# Mutational series of an antibody Fv against a DUF3253 domain-containing protein

Target, a DUF3253 domain-containing protein: MSERDDRIEIENAVSPGHRQRVDRAKYTAMRDALLAVLPAAPPGLSVAEAKDALLPGLPEALFPGGAKAGWWLKAVQLDLEAKGTIERAPGKPVRLFKRPPR

Starting Fv: VH: QITLKESGPTLVKPTQTLTLTCTVSGFSLTELPVNWIRQPPGKALEWLGVISDLGDKNYNAAFMSRLTITKDNSKNQVVLTMNNMDPVDTATYYCARVGDDDLGRALDYWGQGTLVTVSS VL: DIQMTQSPSSLSASVGDRVTITCKASQDIENDLAWYQQKPGKAPKLLIYDASKRLTGVPDRFSGSGYGTDFTFTISSLQPEDIATYFCQQTMTPFATFGQGTKLEIK

Co-folded model of the target and the binder:
């Protein structure tokens, strides 16, 4: 695969001027796992609840023993919030839910 | 045995370019990001930038016009280059790694730092 | 970007005292906050991550609490070796932001 195919550019909802490039396979696996567990309506799941729920769905080859899942979850969360794919409901803790597709 | 160590010149003249090298041991630069942070004498820590495990860079906006961070994974080296140095850039310069997700993405290991003085 | 405001900027306390330092974030950072100790002439050392979790080997007298924007760092019984400057840092983003620091001295 070409160098461009193995990376994806992500945004950050709390730092809107910043862009990062990250591993496409790991990002995609975490995104799919997160979207599979989040409700489509508020209030949704806390970040901790979402992490616990998605861990069984992470490919072992990409996340051996769940390693770095917290790092990737935060990266995917902030990218999807920037893109409007998920939203947060305010609170202690904050909770995440999916917006309906267009 | 995770270590980071900064090396390079300790005295730089105004307008010159500073080059510092962070040499790491006990982990791979392909696994974890490395940050550059500086601290002017008696002042707060200032984040300069980060280079990711994949080599992507992000810089503090205040420095991005004159700051470059690169790395050589095979040599375990991260290099900071800062152009057009000024006396206000006098500071101790640190490299530090981002820890595993078990450590909340905090900076779990720091180099000892190197003081760079910028004066005529 | 996220701004971190730390208070007080300095404080002086006696051995055995309870010491409290606060840190405020300009935005909700959940529990993504770290505390560092920097002894004179040394690099910062990580003490606390995820707002409240002590790094292995850090004495029980150090603790942290908080969620969202308001965070507290506490030394339950000050020891002479705790003379240092303490910094908070948001860890929500890879674009680190530090508090101004709190210089702790012993009377």
């Amino acid at each position: 695969m070409s160098e461009r195919d193995d990376r994806i550019e992500i945004e950050n909802a709390v730092s809107p001027g910043h862009r990062q490039r990250v591993d496409r396979a790991k990002y995609t696996a975490m995104r799919d796992a997160l979207l599979a567990v989040l409700p489509a309506a508020p209030p949704g799941l806390s970040v901790a609840e979402a992490k616990d729920a998605l861990l069984p769905g992470l490919p072992e080859a990409l996340f051996p023993g769940g390693a770095k899942a917290g790092w990737w979850l935060k990266a995917v969360q902030l990218d999807l919030e920037a893109k409007g794919t998920i939203e947060r409901a305010p609170g202690k803790p904050v909770r995440l839910f999916k917006r309906p597709p267009r | 045995q995770i270590t980071l160590k900064e090396s390079g010149p300790t005295l730089v003249k105004p307008t010159q370019t500073l080059t510092l090298t962070c040499t790491v041991s006990g982990f791979s630069l392909t696994e974890l990001p490395v940050n550059w942070i500086r601290q002017p004498p008696g002042k707060a820590l200032e984040w300069l930038g980060v280079i990711s495990d994949l080599g992507d860079k992000n810089y503090n906006a205040a420095f991005m016009s004159r700051l470059t961070i690169t790395k050589d994974n095979s040599k375990n080296q991260v290099v900071l280059t800062m152009n057009n140095m000024d006396p206000v850039d006098t500071a101790t310069y640190y490299c530090a790694r981002v820890g595993d997700d078990d450590l909340g993405r905090a900076l779990d290991y720091w180099g000892q730092g190197t003081l760079v003085t910028v004066s005529s | 970007d996220i701004q971190m405001t730390q208070s007080p900027s300095s404080l002086s306390a006696s051995v055995g005292d309870r010491v409290t330092i606060t840190c405020k974030a300009s935005q909700d950072i959940e529990n993504d906050l770290a505390w560092y100790q920097q002894k004179p002439g040394k690099a910062p050392k990580l003490l606390i991550y995820d707002a409240s979790k002590r790094l292995t080997g850090v004495p029980d007298r150090f603790s942290g609490s908080g969620y969202g924007t308001d965070f507290t760092f506490t030394i339950s019984s000050l020891q002479p070796e705790d003379i240092a400057t303490y910094f908070c840092q948001q860890t929500m983003t890879p674009f680190a932001t530090f508090g101004q620091g709190t210089k702790l001295e012993i009377k």

The site is rich in basic residues. In the starting complex, the heavy chain meets target R7, R21 to D23, K68 to W71 and K74, while light-chain contacts include V14, H18, Q20, K74, R88 and the K92 to V94 loop. Binder residues carry the prefix H: (heavy) or L: (light), target residues carry none, and numbering is sequential along each chain.

All structures and binding effects described here are computed, not measured in a laboratory. Each variant is built on and compared with the reference, the best design up to that point.

## 1. L:M92I

L:M92, in CDR-L3, rests against target V14. For L:M92I, the model expects binding to rise, and the variant becomes the reference. Isoleucine keeps the V14 contact, while L:D28 gains a salt bridge to R88 and L:E30 comes near the like-charged E81. The more rigid, β-branched side chain may help seat the light-chain loops.

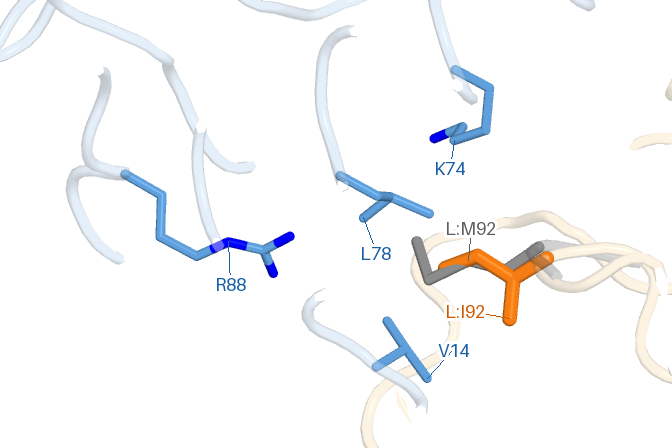
L:M92I with target V14, K74, L78 and R88, showing the old side chain in gray, the new one in orange and target residues in blue. Each close-up shows one of several predicted models, with close polar atoms joined by dashes; the text counts only contacts that most of the models share.

## 2. H:D56H

H:D56, in CDR-H2, lies against target R21 and forms a salt bridge with it. H:D56H leaves the predicted hold on the target looser than that of the reference. Histidine touches R7 instead, and H:R105 loses contact with K74. Removing a negative charge near two arginines is the likely cost.

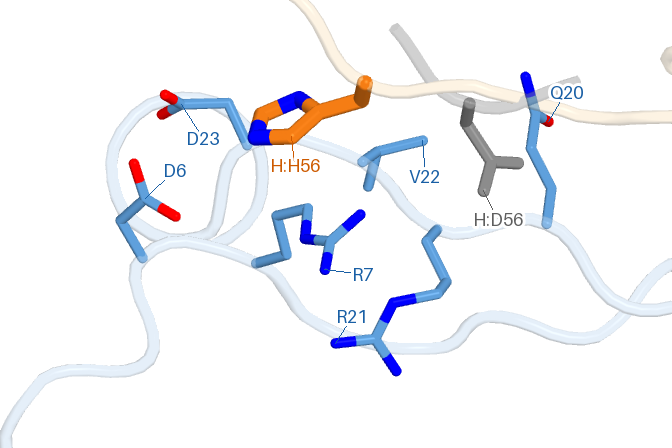
H:D56H with target R7, R21, V22 and D23.

## 3. H:L32Y

H:L32, in CDR-H1, makes no lasting contact with the target. Introducing H:L32Y raises the predicted affinity, and the mutation is carried forward. Tyrosine has no stable partner either, but H:L54 now reaches K26, L:F95 reaches Q20, and H:D56 exchanges R21 for R7. The benefit is presumably indirect, perhaps through loop positioning.

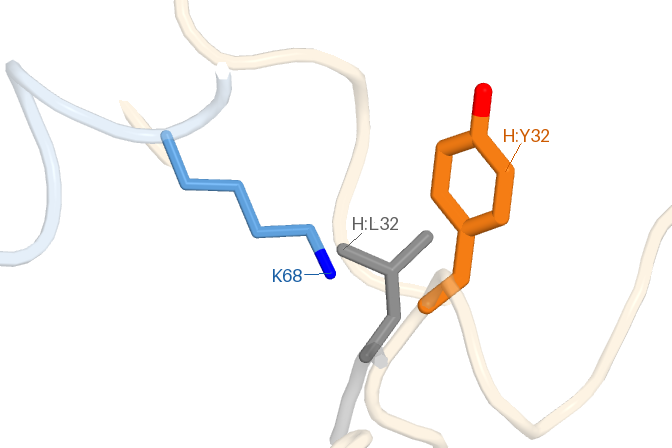
H:L32Y with target K68.

## 4. H:P33W/D53E

H:P33, in CDR-H1, sits against target W71, and H:D53, in CDR-H2, forms a salt bridge with K68. In the modelled complex, H:P33W/D53E is an affinity-reducing change and is dropped. Tryptophan still meets W71, but glutamate only grazes W72, and K68 pairs with H:D100. Either the added bulk or the displaced salt bridge could be responsible.

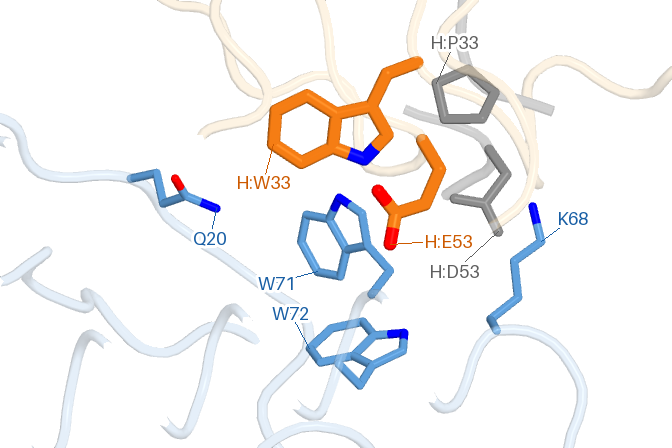
H:P33W/D53E with target Q20, K68, W71 and W72.

## 5. L:I92L

In the current reference, L:I92 lies against target K74. Predicted binding strength for L:I92L is far lower than for the reference. Leucine touches both V14 and K74, while H:L54 loses D23. These contacts do not explain so large a drop, though the position may favor the β-branched shape of isoleucine.

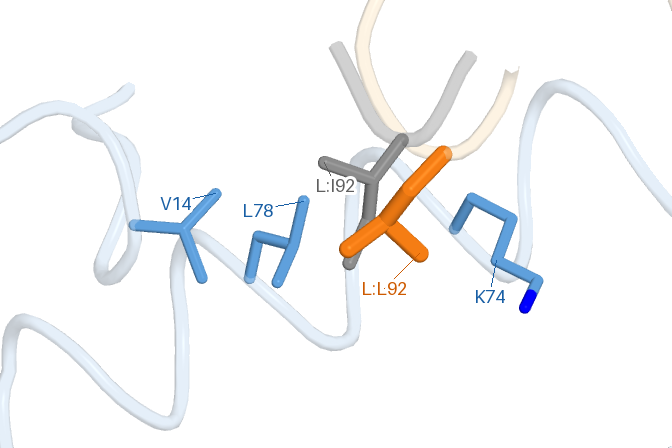
L:I92L with target V14, K74 and L78.

## 6. H:T30E/R105K

H:T30, in CDR-H1, only brushes target K68, while H:R105, in CDR-H3, lies against W71 and K74. For H:T30E/R105K, the model expects binding to fall, so the reference stands. Glutamate finds no consistent partner, and lysine keeps only W71. Lysine may cover this helix less well than the flat guanidinium group of arginine, but neither mutation is tested alone.

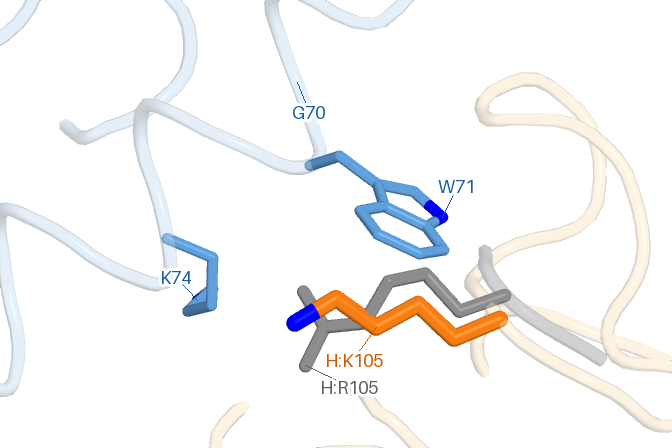
H:R105K with target G70, W71 and K74.

## 7. H:D100P

H:D100, in CDR-H3, makes only marginal contact with target W71. H:D100P leaves the predicted hold about as it was, and the reference is unchanged. Proline makes no persistent contact, which suggests that the aspartate contributes little and that the loop tolerates a constrained backbone here.

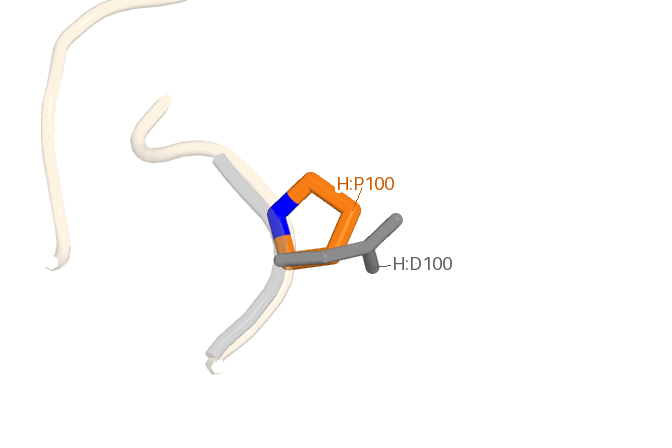
H:D100P, with no target residue near enough to be drawn.

## 8. H:D100P/R105Y

H:D100 skims target W71, and H:R105 contacts both W71 and K74. Introducing H:D100P/R105Y raises the computed affinity, and both mutations enter the reference. Tyrosine rests on W71, while proline hardly reaches it. H:D101 trades a hydrogen bond to the W71 backbone for packing against that residue, and H:G104 gains a backbone hydrogen bond to it. A backbone hydrogen bond to K68 passes from H:E31 to H:T30.

Because H:D100P alone is neutral, the gain probably comes from placing an aromatic ring against the tryptophan, although proline may assist in this combination.

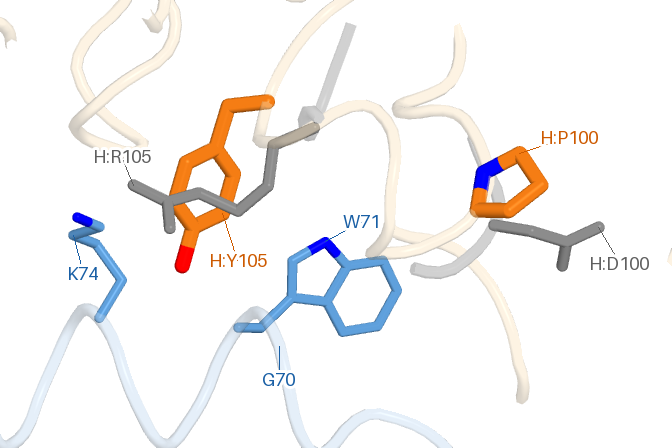
H:D100P/R105Y with target G70, W71 and K74.

## 9. H:E31T/D101Y

H:E31, in CDR-H1, forms a salt bridge with target K68. H:D101, in CDR-H3, fits against K68, G70 and W71 and hydrogen-bonds to the backbone of A69 and G70. In the modelled complex, H:E31T/D101Y is a strongly affinity-reducing change. Threonine scarcely reaches K68, and tyrosine lies against A67 and K68 without those hydrogen bonds. A small carboxylate plausibly suits the exposed backbone at the start of this helix, but its loss cannot be separated from that of the salt bridge.

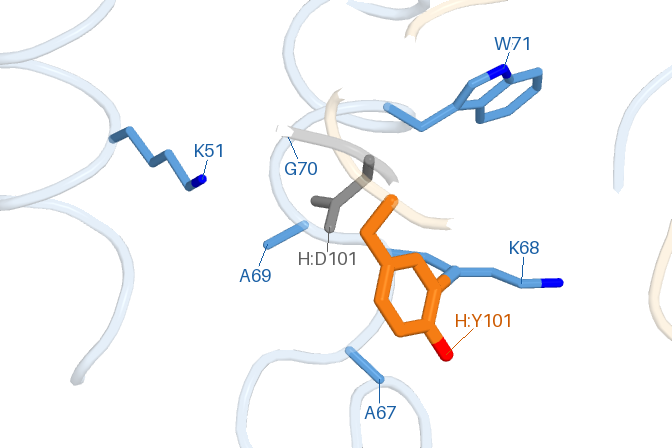
H:D101Y with target A67, K68, A69, G70 and W71.

## 10. L:F95H

L:F95, in CDR-L3, sits against target H18 and Q20. Computed binding strength for L:F95H is far below that of the reference. Histidine retains only H18, and several heavy-chain contacts with K68 and W71 disappear, although others form. The smaller, more polar ring probably covers this patch poorly and may shift the whole Fv.

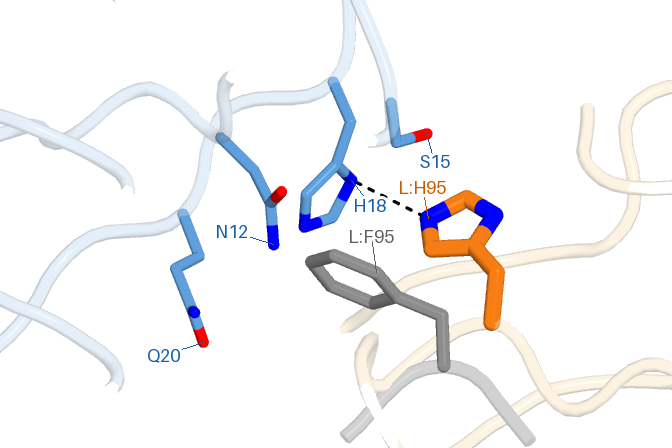
L:F95H with target N12, S15, H18 and Q20.

## 11. L:F95W

Tryptophan replaces the same phenylalanine beside target H18 and Q20. For L:F95W, the model expects binding to hold, and the reference keeps phenylalanine. The indole preserves both contacts, reaches N12 and S15, and hydrogen-bonds to S15. A large hydrophobic ring appears sufficient, with no net benefit from the extra contacts.

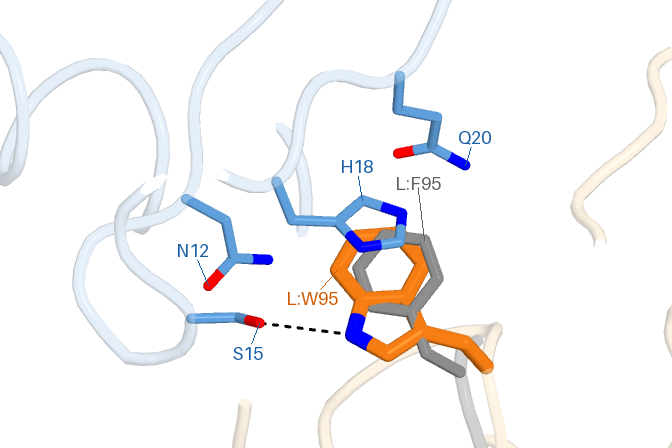
L:F95W with target N12, S15, H18 and Q20.

## 12. H:G104V

H:G104, in CDR-H3, makes a backbone hydrogen bond to target W71. H:G104V leaves the predicted hold much looser than that of the reference. Valine lacks this bond and only brushes W71 and K74, and H:T30 loses its bond to K68. Glycine likely permits a close approach or backbone geometry that valine cannot match.

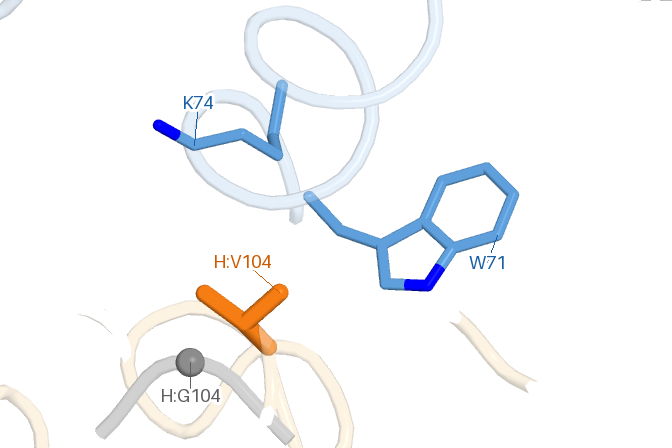
H:G104V with target W71 and K74.

## 13. H:D56I

In the current reference, H:D56 lies against target R7 and forms a salt bridge with it. Introducing H:D56I lowers the predicted affinity. Isoleucine touches R7 and V22 but cannot pair with the charge. As with histidine, packing seems a poor substitute for the carboxylate.

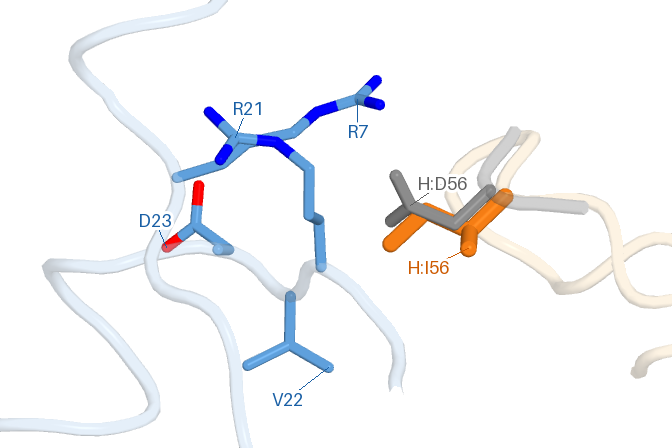
H:D56I with target R7, R21, V22 and D23.

## 14. H:N58D

H:N58, in CDR-H2, makes glancing contact with target R19 and Q20. In the modelled complex, H:N58D is a roughly affinity-neutral change and is not retained. Aspartate hydrogen-bonds to H18, and L:F95 gains contact with S15. The cost of desolvating the new charge may offset these additions.

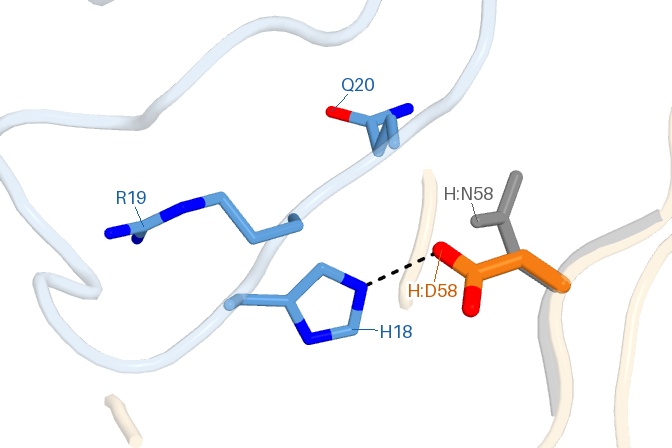
H:N58D with target H18, R19 and Q20.

## 15. L:Q27L/F95Q

L:Q27, in CDR-L1, touches target V14, and L:F95 covers H18 and Q20. Predicted binding strength for L:Q27L/F95Q is far lower than for the reference. Leucine keeps V14, but glutamine only grazes S15 and H18. Loss of the ring is the likelier cause, consistent with L:F95H, although a contribution from L:Q27L cannot be excluded.

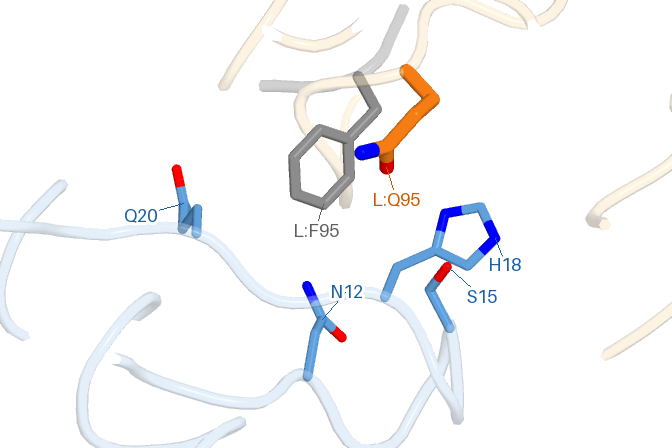
L:F95Q with target N12, S15, H18 and Q20.

## Best design

Variant 8 ranks highest overall. It carries H:L32Y/D100P/R105Y and L:M92I, and is predicted to bind far better than the starting Fv, with a confidently modelled interface.

Final Fv: VH: QITLKESGPTLVKPTQTLTLTCTVSGFSLTEYPVNWIRQPPGKALEWLGVISDLGDKNYNAAFMSRLTITKDNSKNQVVLTMNNMDPVDTATYYCARVGPDDLGYALDYWGQGTLVTVSS VL: DIQMTQSPSSLSASVGDRVTITCKASQDIENDLAWYQQKPGKAPKLLIYDASKRLTGVPDRFSGSGYGTDFTFTISSLQPEDIATYFCQQTITPFATFGQGTKLEIK

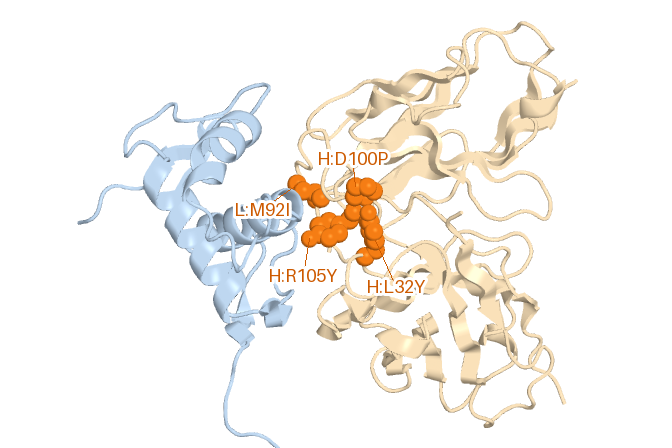
The final complex, with the target in pale blue, the binder in pale orange and side chains that differ from the start as orange spheres.

## What the target wants from a binder

The predictions favor acidic residues facing the basic surface: H:E31 and H:D53 at K68, H:D56 at R7, and L:D28, L:E30 and L:D32 around K74 and R88. Of these, only H:D56 is tested alone, and the light-chain acids are never varied.

Around target W71, the favored arrangement is an aromatic H:Y105, a compact H:P33, glycine at H:104 and an aspartate at H:101 that bonds to the helix backbone. The light chain does best with isoleucine at L:92 and with phenylalanine or tryptophan at L:95, against target H18 and Q20. Tyrosine at H:32 appears to help indirectly.

The predictions disfavor smaller polar residues at L:95, leucine at L:92, valine at H:104 and loss of the charge at H:56. Paired mutations that disturb the contacts from K68 to W71 without adding the ring at H:105 also fare poorly. An extra hydrogen bond, as at H:58 or L:95, does not by itself improve predicted binding.